Substitutions in a minibinder against a MarR family regulator

A lone histidine stood among alanines and valines on one helix of the target, a MarR family transcriptional regulator from Actinomycetota. It formed part of the site for a minibinder of 74 residues and three helices. All structures and outcomes described here were computed, and none was measured at the bench.

Target sequence: MYSVWLTAQQQQVWRKYLAATSLLQTAMHRQLQQDCELSLADYDVLVALSERGEQRVNELADTLGWEQSRLSHQIRRMRGRGLVQRRDSGDDRRGASVSLTDGGRTTLEKAAAGHVELVRTTVFEGLSPTQLEAFGEVLDAMLGRLAG

Starting binder sequence: ELTEREQLLLFIIEEALFQRMQSARQALAESGGDSARARRARRRLRRLRRRLRDLYRRYSGADSDPAIAAVFRD

Folding the sequences together gives this model.
């Protein structure tokens, strides 16, 4: 019985996959900071509010996977920057809700445009139609094995 | 009908949902057995999967794509 280890070519491709995905994530975080003055935490809040609109703080915290105290602190900072607005229930801070301001929506849309441009130029620009098709086929095969 | 702007926003919402589902799976993997933390992670994962399925059903039809069906299984 011969080895079940990866071939040299398979090892090289796997290393490239790990490096490319890691460096792409770093580039996306830098684009947010440089272009929009947004932290990843700011961005996560803005995207979640764009998905479902006005939300109670506890619902938003659950969506993000954050403790409510962390989210409350983040919301206060973002309110100070005009990105979000808060509406209190009148009897309990935990009953308060949060939504995007017009400024928050505009900032998110700019960040999203920069994000898509980064993906387009980094991942897809320069691929031939044949390369793009082959990439999709590799993903289809992987997804099929994971489903099965 | 979706504008190009709305399509752009949905692109980032899709990505965020996958990232949150991965985070919930990580939390579940780090939790022991049937802990309160594990139960919260499972509930969060179920809710996030429903949101992704609803997003695709409304805007793309990808919820019916057999290539990604495993993403939606409980």
């Amino acid at each position: 019985m011969y080895s079940v280890w990866l071939t040299a070519q398979q090892q090289q491709v796997w290393r490239k996959y790990l490096a490319a995905t890691s460096l792409l994530q770093t580039a996306m975080h830098r684009q947010l900071q440089q272009d929009c003055e947004l932290s990843l935490a700011d961005y996560d809040v803005l995207v979640a509010l764009s998905e479902r609109g006005e939300q109670r703080v506890n619902e938003l915290a659950d969506t993000l996977g954050w403790e409510q105290s962390r989210l409350s602190h983040q919301i206060r900072r973002m309110r100070g920057r005009g990105l979000v607005q808060r509406r209190d229930s009148g009897d309990d801070r935990r009953g308060a809700s949060v939504s995007l301001t017009d400024g928050g929506r505009t900032t998110l849309e700019k960040a999203a445009a920069g994000h898509v441009e980064l993906v387009r130029t980094t991942v897809f620009e320069g691929l031939s139609p044949t390369q793009l098709e082959a990439f999709g086929e590799v993903l289809d095969a992987m997804l099929g094995r994971l489903a099965g | 009908e979706l504008t190009e702007r709305e399509q752009l926003l949905l692109f980032i919402i899709e990505e965020a949902l996958f990232q949150r589902m991965q985070s919930a799976r990580q939390a579940l993997a780090e939790s022991g057995g049937d802990s309160a933390r594990a139960r919260r992670a499972r509930r969060r994962l179920r809710r996030l999967r429903r949101r992704l399925r609803d997003l695709y059903r409304r805007y793309s039809g990808a919820d019916s794509d057999p290539a990604i069906a495993a993403v939606f299984r409980d």

In the starting model, the binder's first helix lay against that histidine, H115, and its neighbours. The second helix presented arginines to the target's D62 to L64 and R52, while the binder's tail reached the target's A147. Each variant was made from the running best, initially this design, and compared with it. All substitutions were in the binder.

1. When R47M was applied to the second helix, predicted binding went up. The arginine had formed a salt bridge with the target's D62, whereas methionine only grazed D62 and T63. On the first helix, R20 exchanged its bridge to the target's E51 for a hydrogen bond to the backbone of D44. These contacts did not readily explain the gain. M47 was carried forward.

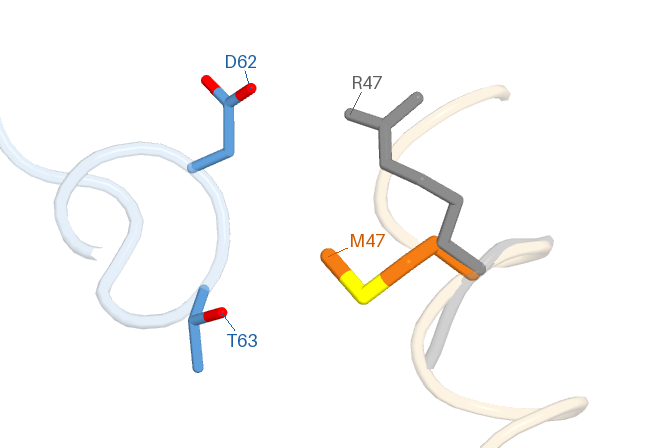
R47M beside the target's D62 and T63, with the old side chain in gray, the new one in orange and target residues in blue. Throughout, dashed lines are the polar contacts of just the one model drawn; a bond that most other predictions lack is treated as absent in the text.

2. When R51E was introduced on the second helix, the modelled complex was far weaker. Arginine had paired with the target's E51 and hydrogen-bonded to T63, despite the like charge of nearby R52. Glutamate paired with R52 instead, but faced the acidic E51 and lost T63. The reversal apparently traded one repulsion for another while giving up the arginine's reach.

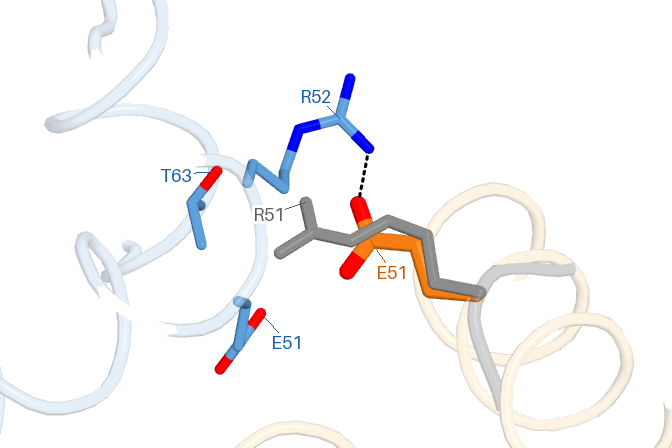
R51E with the target's E51, R52 and T63.

3. With R5D, E15Q, R51S and A67F together, predicted affinity decreased sharply. No reliable bound arrangement emerged, so the new contacts were unknown. Previously, R5 had paired with the target's E109, E15 had hydrogen-bonded to H115, R51 had reached E51 and T63, and A67 had skimmed D140 and L143. Placing an acid near E109 or shortening residue 51 could have hurt, but no single cause was isolated.

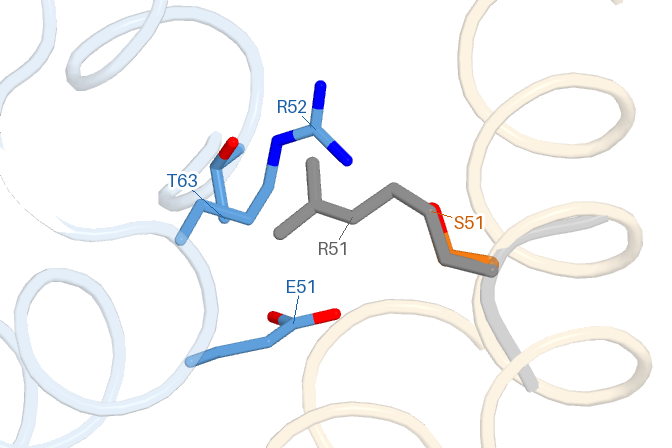
R51S, laid onto the earlier design's pose, with the target's E51, R52 and T63.

4. The L8F, R44I, A67V and R73Y variant was predicted to bind far less avidly than the running best. It too could not be placed with confidence. L8 had rested on the target's A112, A113 and V116, and A67 had lain near L143. R44 had hydrogen-bonded to the backbone of the target's D62, T63 and L64, and R73 to that of A147. Isoleucine's side chain cannot donate such bonds, one possible liability among several.

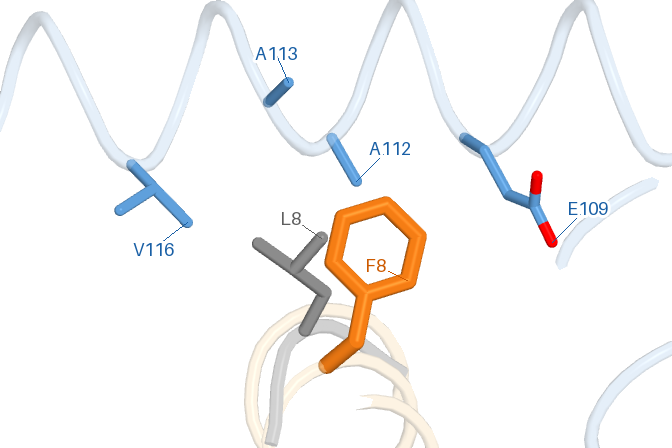
L8F with the target's E109, A112, A113 and V116.

5. When I12M, I13L and R20F were applied to the first helix, predicted binding fell steeply. I12 had nestled among the target's V47, L108 and A112, I13 had touched E51, and R20 had reached D44 and T63. All the replacements were nonpolar, yet the model found no dependable placement, leaving the loss unexplained.

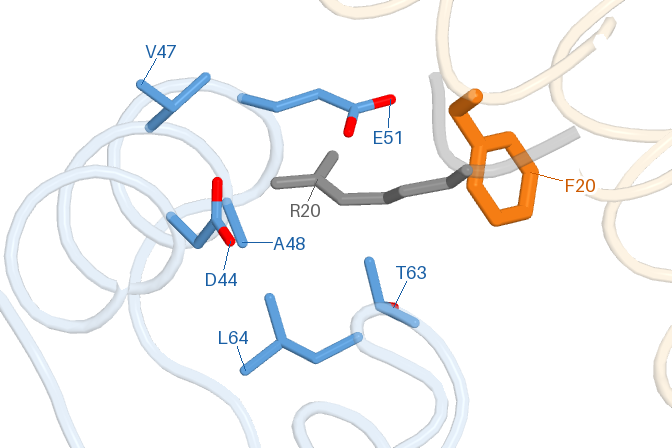
R20F, superposed on the earlier design's pose, with the target's D44, V47, A48, T63 and L64.

6. Once F11V, M47R and R51Q were introduced, the computed complex was much weaker. On the first helix, F11 had covered the target's H115, V116 and V119, of which valine retained only V116. R47 restored the bridge to the target's D62, undoing the earlier favorable substitution. Q51 merely brushed the target's E51, R52 and T63, which arginine had engaged closely. Any of these could have contributed.

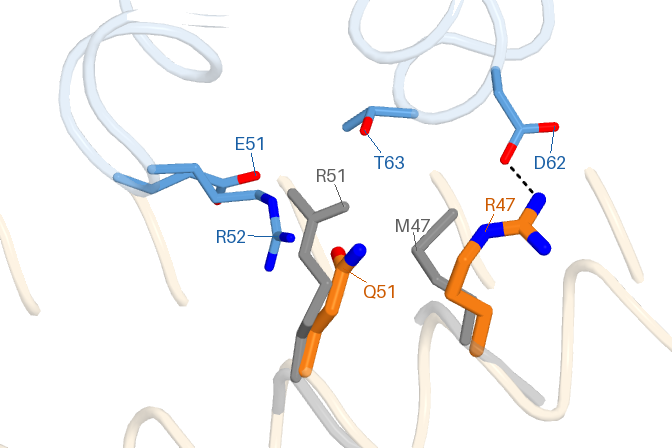
R51Q and M47R with the target's E51, R52, D62 and T63.

7. With I13H, Q19R and R51H, predicted affinity increased. H13 kept the isoleucine's contact with the target's E51 and added a hydrogen bond to S50. R19 formed a salt bridge with the target's D44, where glutamine had lacked a partner. H51 gave up the target's E51 and T63 but stayed against R52, probably with less repulsion because histidine is largely uncharged. The binder's E15 meanwhile left H115. The credit could not be divided, and all three were carried forward.

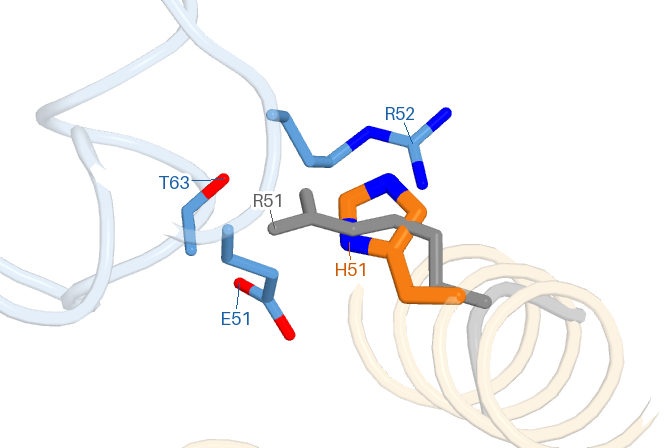
R51H with the target's E51, R52 and T63.

8. The H13R, F18L, R20F and H51R variant was expected to bind about as well as the running best. R13 still hydrogen-bonded to the target's S50, R51 recovered its former contacts, and residue 18 remained out of contact. F20 gave up the arginine's bridge to the target's E51 and lay against D44, T63 and L64. An aromatic ring could thus be accommodated here, although opposing effects may have cancelled. The variant was not kept.

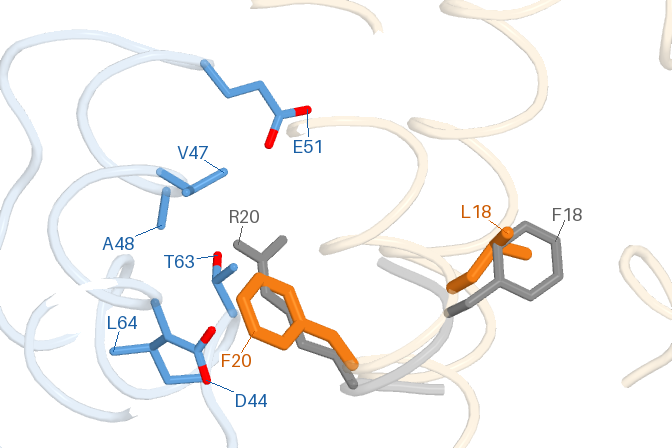
R20F and F18L with the target's D44, T63, L64 and neighbouring residues.

9. When H13I, R19Q and H51Q were applied, predicted binding dropped substantially. The hydrogen bond to the target's S50 and the bridge to D44 disappeared, and Q51 made only glancing contact with R52 and T63. This sequence was simply variant 1 with glutamine in place of R51. Since the drop exceeded the gain in variant 7, glutamine appeared to suit that position poorly.

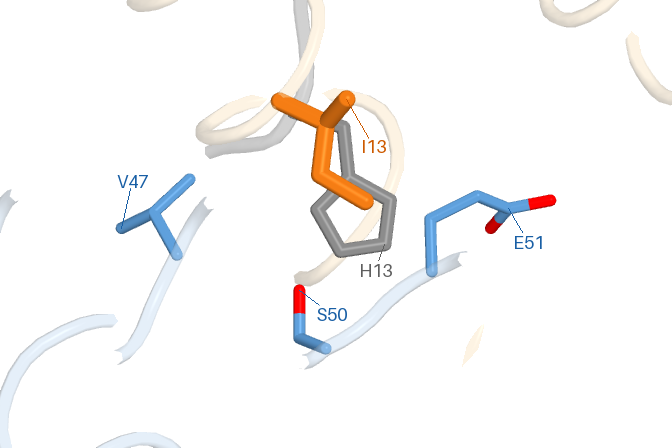
H13I with the target's V47, S50 and E51.

10. When F11A was introduced, the modelled complex was about as tight as before. Alanine lost the ring's contacts with the target's H115, V116 and V119. However, the binder's E15 regained its hydrogen bond to H115, and L8 reached A113, which perhaps compensated. The ring seemed dispensable in this setting, though the running best kept it.

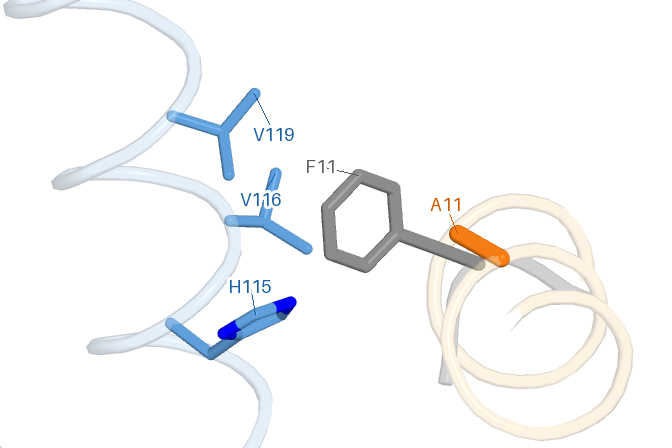
F11A with the target's H115, V116 and V119.

11. With L8W, R19H and R44Y, predicted affinity decreased. Leucine had touched the target's A112 and V116, whereas the bulkier tryptophan met only A113. H19 lost the bridge to the target's D44. Y44 hydrogen-bonded to the backbone of the target's T63, L64 and G65, close to where arginine had bonded. The lost contacts at positions 8 and 19 were plausible causes, though neither was tested alone.

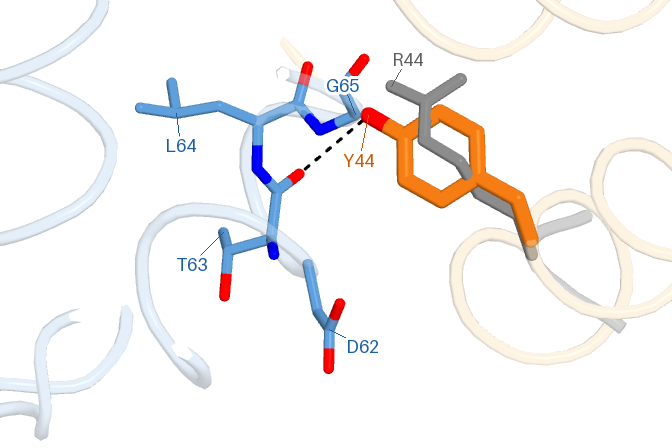
R44Y with the target's D62, T63, L64 and G65.

12. The R20W, R58K, I68M and A69R variant was predicted to bind more avidly than the running best. Tryptophan surrendered the bridge to the target's E51 but spread across V47, A48, T63 and L64, and hydrogen-bonded to D44. An indole offers both a broad nonpolar face and an NH donor, an apparent match for this patch. K58 stayed clear of the target, while M68 and R69 on the third helix grazed its L143 and A147, respectively. The binder's E15 also gained the target's M28, and A70 and R73 gained L146. W20 was the likeliest contributor but was not isolated. All four were carried forward.

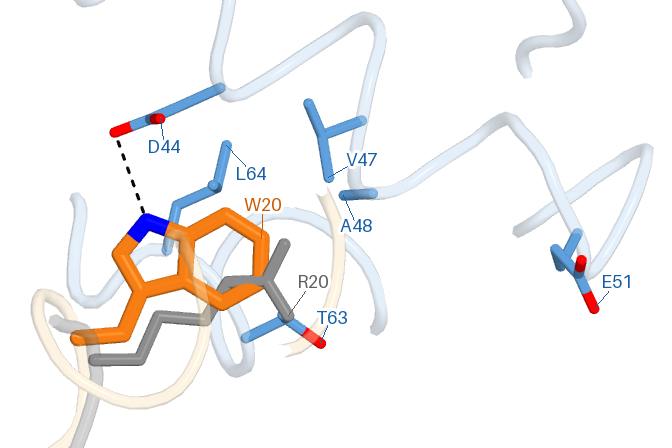
R20W with the target's D44, V47, A48, E51, T63 and L64.

13. When S60P was applied at the end of the second helix, predicted binding stayed essentially flat. Neither residue engaged the target, and a helix end may have tolerated proline's rigid backbone. New contacts from the first helix to the target's Y43, E109 and A113 brought no evident benefit, and serine stayed.

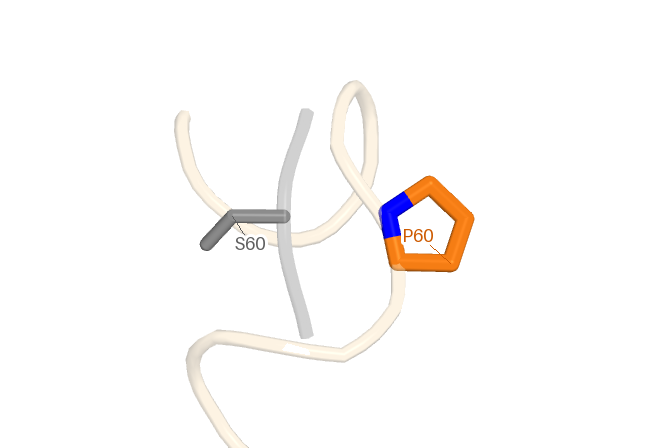
S60P, with no target residue near enough to be drawn.

14. When D54E was introduced on the second helix, the computed complex was little different. The longer acid reached the target's R52 and formed a salt bridge that aspartate had not. Exposed ion pairs often barely repay the cost of shedding water, which may explain why this one offered no advantage. It was not retained.

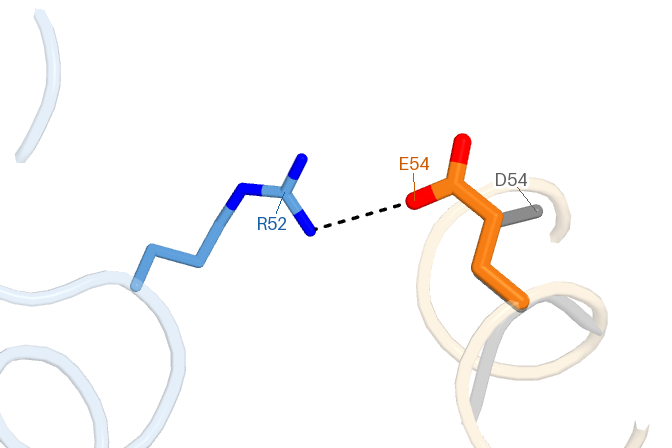
D54E with the target's R52.

15. With S60P, P66Q and A70P, predicted affinity stayed about level. Residues 60 and 66 remained out of contact. On the third helix, P70 added the target's L143 to the alanine's contacts with L146 and A147, but the binder's R73 lost its hydrogen bond to L146. Gain and loss may have balanced, and the running best stood.

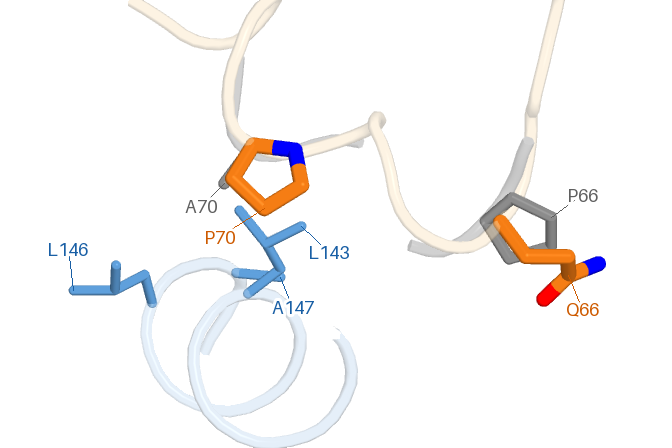
A70P and P66Q with the target's L143, L146 and A147.

16. The A70P variant was expected to bind with much the same avidity as the running best. Proline touched the target's L146 and A147 as alanine had, and R73 again lost its bond to the L146 backbone. Either compact nonpolar residue seemed adequate, and alanine was kept.

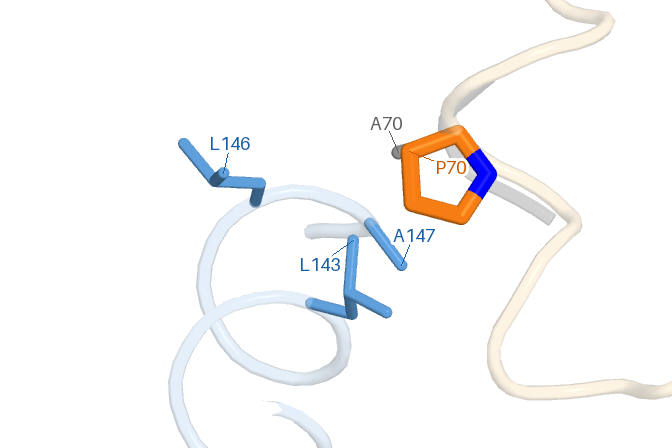
A70P with the target's L143, L146 and A147.

17. When F11Q, I12V, R44N and H51W were applied, predicted binding declined steeply. Q11 kept only the target's V116, and V12 exchanged L108 for Y43 and V47 while still touching A112. The short N44 bonded to the target's backbone only at D62, and W51 left R52 for A48 and T63. Since F11A had been tolerated, loss of that ring was unlikely to be the whole explanation.

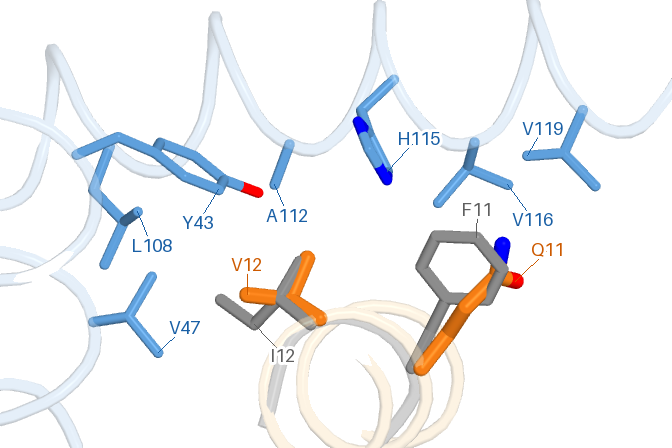
I12V and F11Q with the target's Y43, V47, L108, A112, H115, V116 and V119.

18. Once L9M, L48M, A70T and R73E were introduced, the modelled complex was weaker. M9 newly brushed the target's S50, and M48 sat closer against T63 than leucine had. T70, however, lost the target's L146, and E73 lost all the arginine's contacts with L146 and A147. Glutamate cannot donate hydrogen bonds to backbone carbonyls, a likely though unproven reason for the decline.

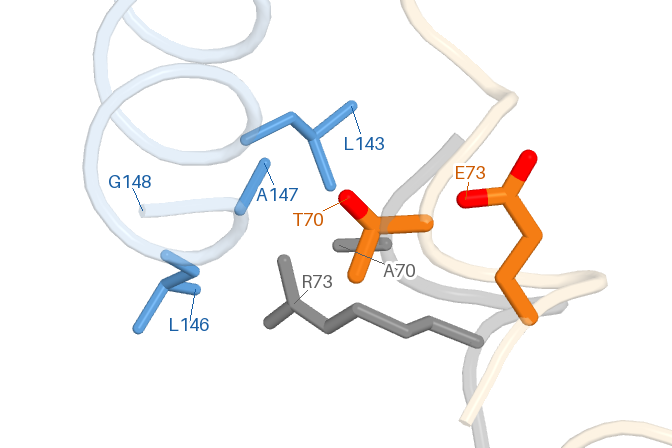
A70T and R73E with the target's L143, L146, A147 and G148.

The best design overall was variant 12, which carried I13H, Q19R, R20W, R47M, R51H, R58K, I68M and A69R. Its interface was modelled with confidence, and its predicted binding was far stronger than that of the starting design.

Final binder sequence: ELTEREQLLLFIHEEALFRWMQSARQALAESGGDSARARRARRRLRMLRRHLRDLYRKYSGADSDPAMRAVFRD

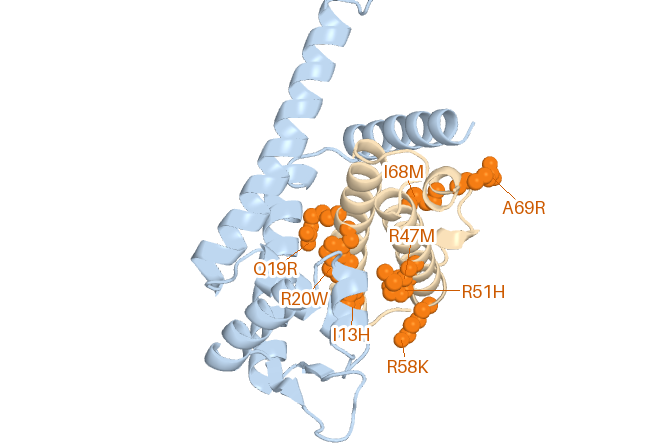
The final complex, with the target in pale blue, the binder in pale orange and side chains that differ from the start as orange spheres.

The predictions favored a binder whose first helix combined nonpolar packing with well-placed hydrogen-bond donors. L8 and I12 covered the target's L108, A112 and V116, while the ring of F11 beside H115 was optional. The leading designs offered the target's S50 a polar partner at position 13 and its D44 an arginine at 19, with tryptophan at 20 spanning the patch from D44 to L64. Long donors at binder positions 44 and 73 reached the target's backbone around T63 and A147, and a compact residue sufficed at 70. Most of these preferences were inferred from combined substitutions.

On the second helix, the predictions favored methionine over arginine at 47, and histidine or arginine at 51, facing the target's oppositely charged E51 and R52. They argued against glutamate or glutamine at 51 and, less directly, against bulky aromatics at 8, short side chains at 44 and an acid at 73. They gave no reason to add salt bridges for their own sake, since a new one to the target's R52 left predicted binding about level and giving up the one to D62 accompanied a gain.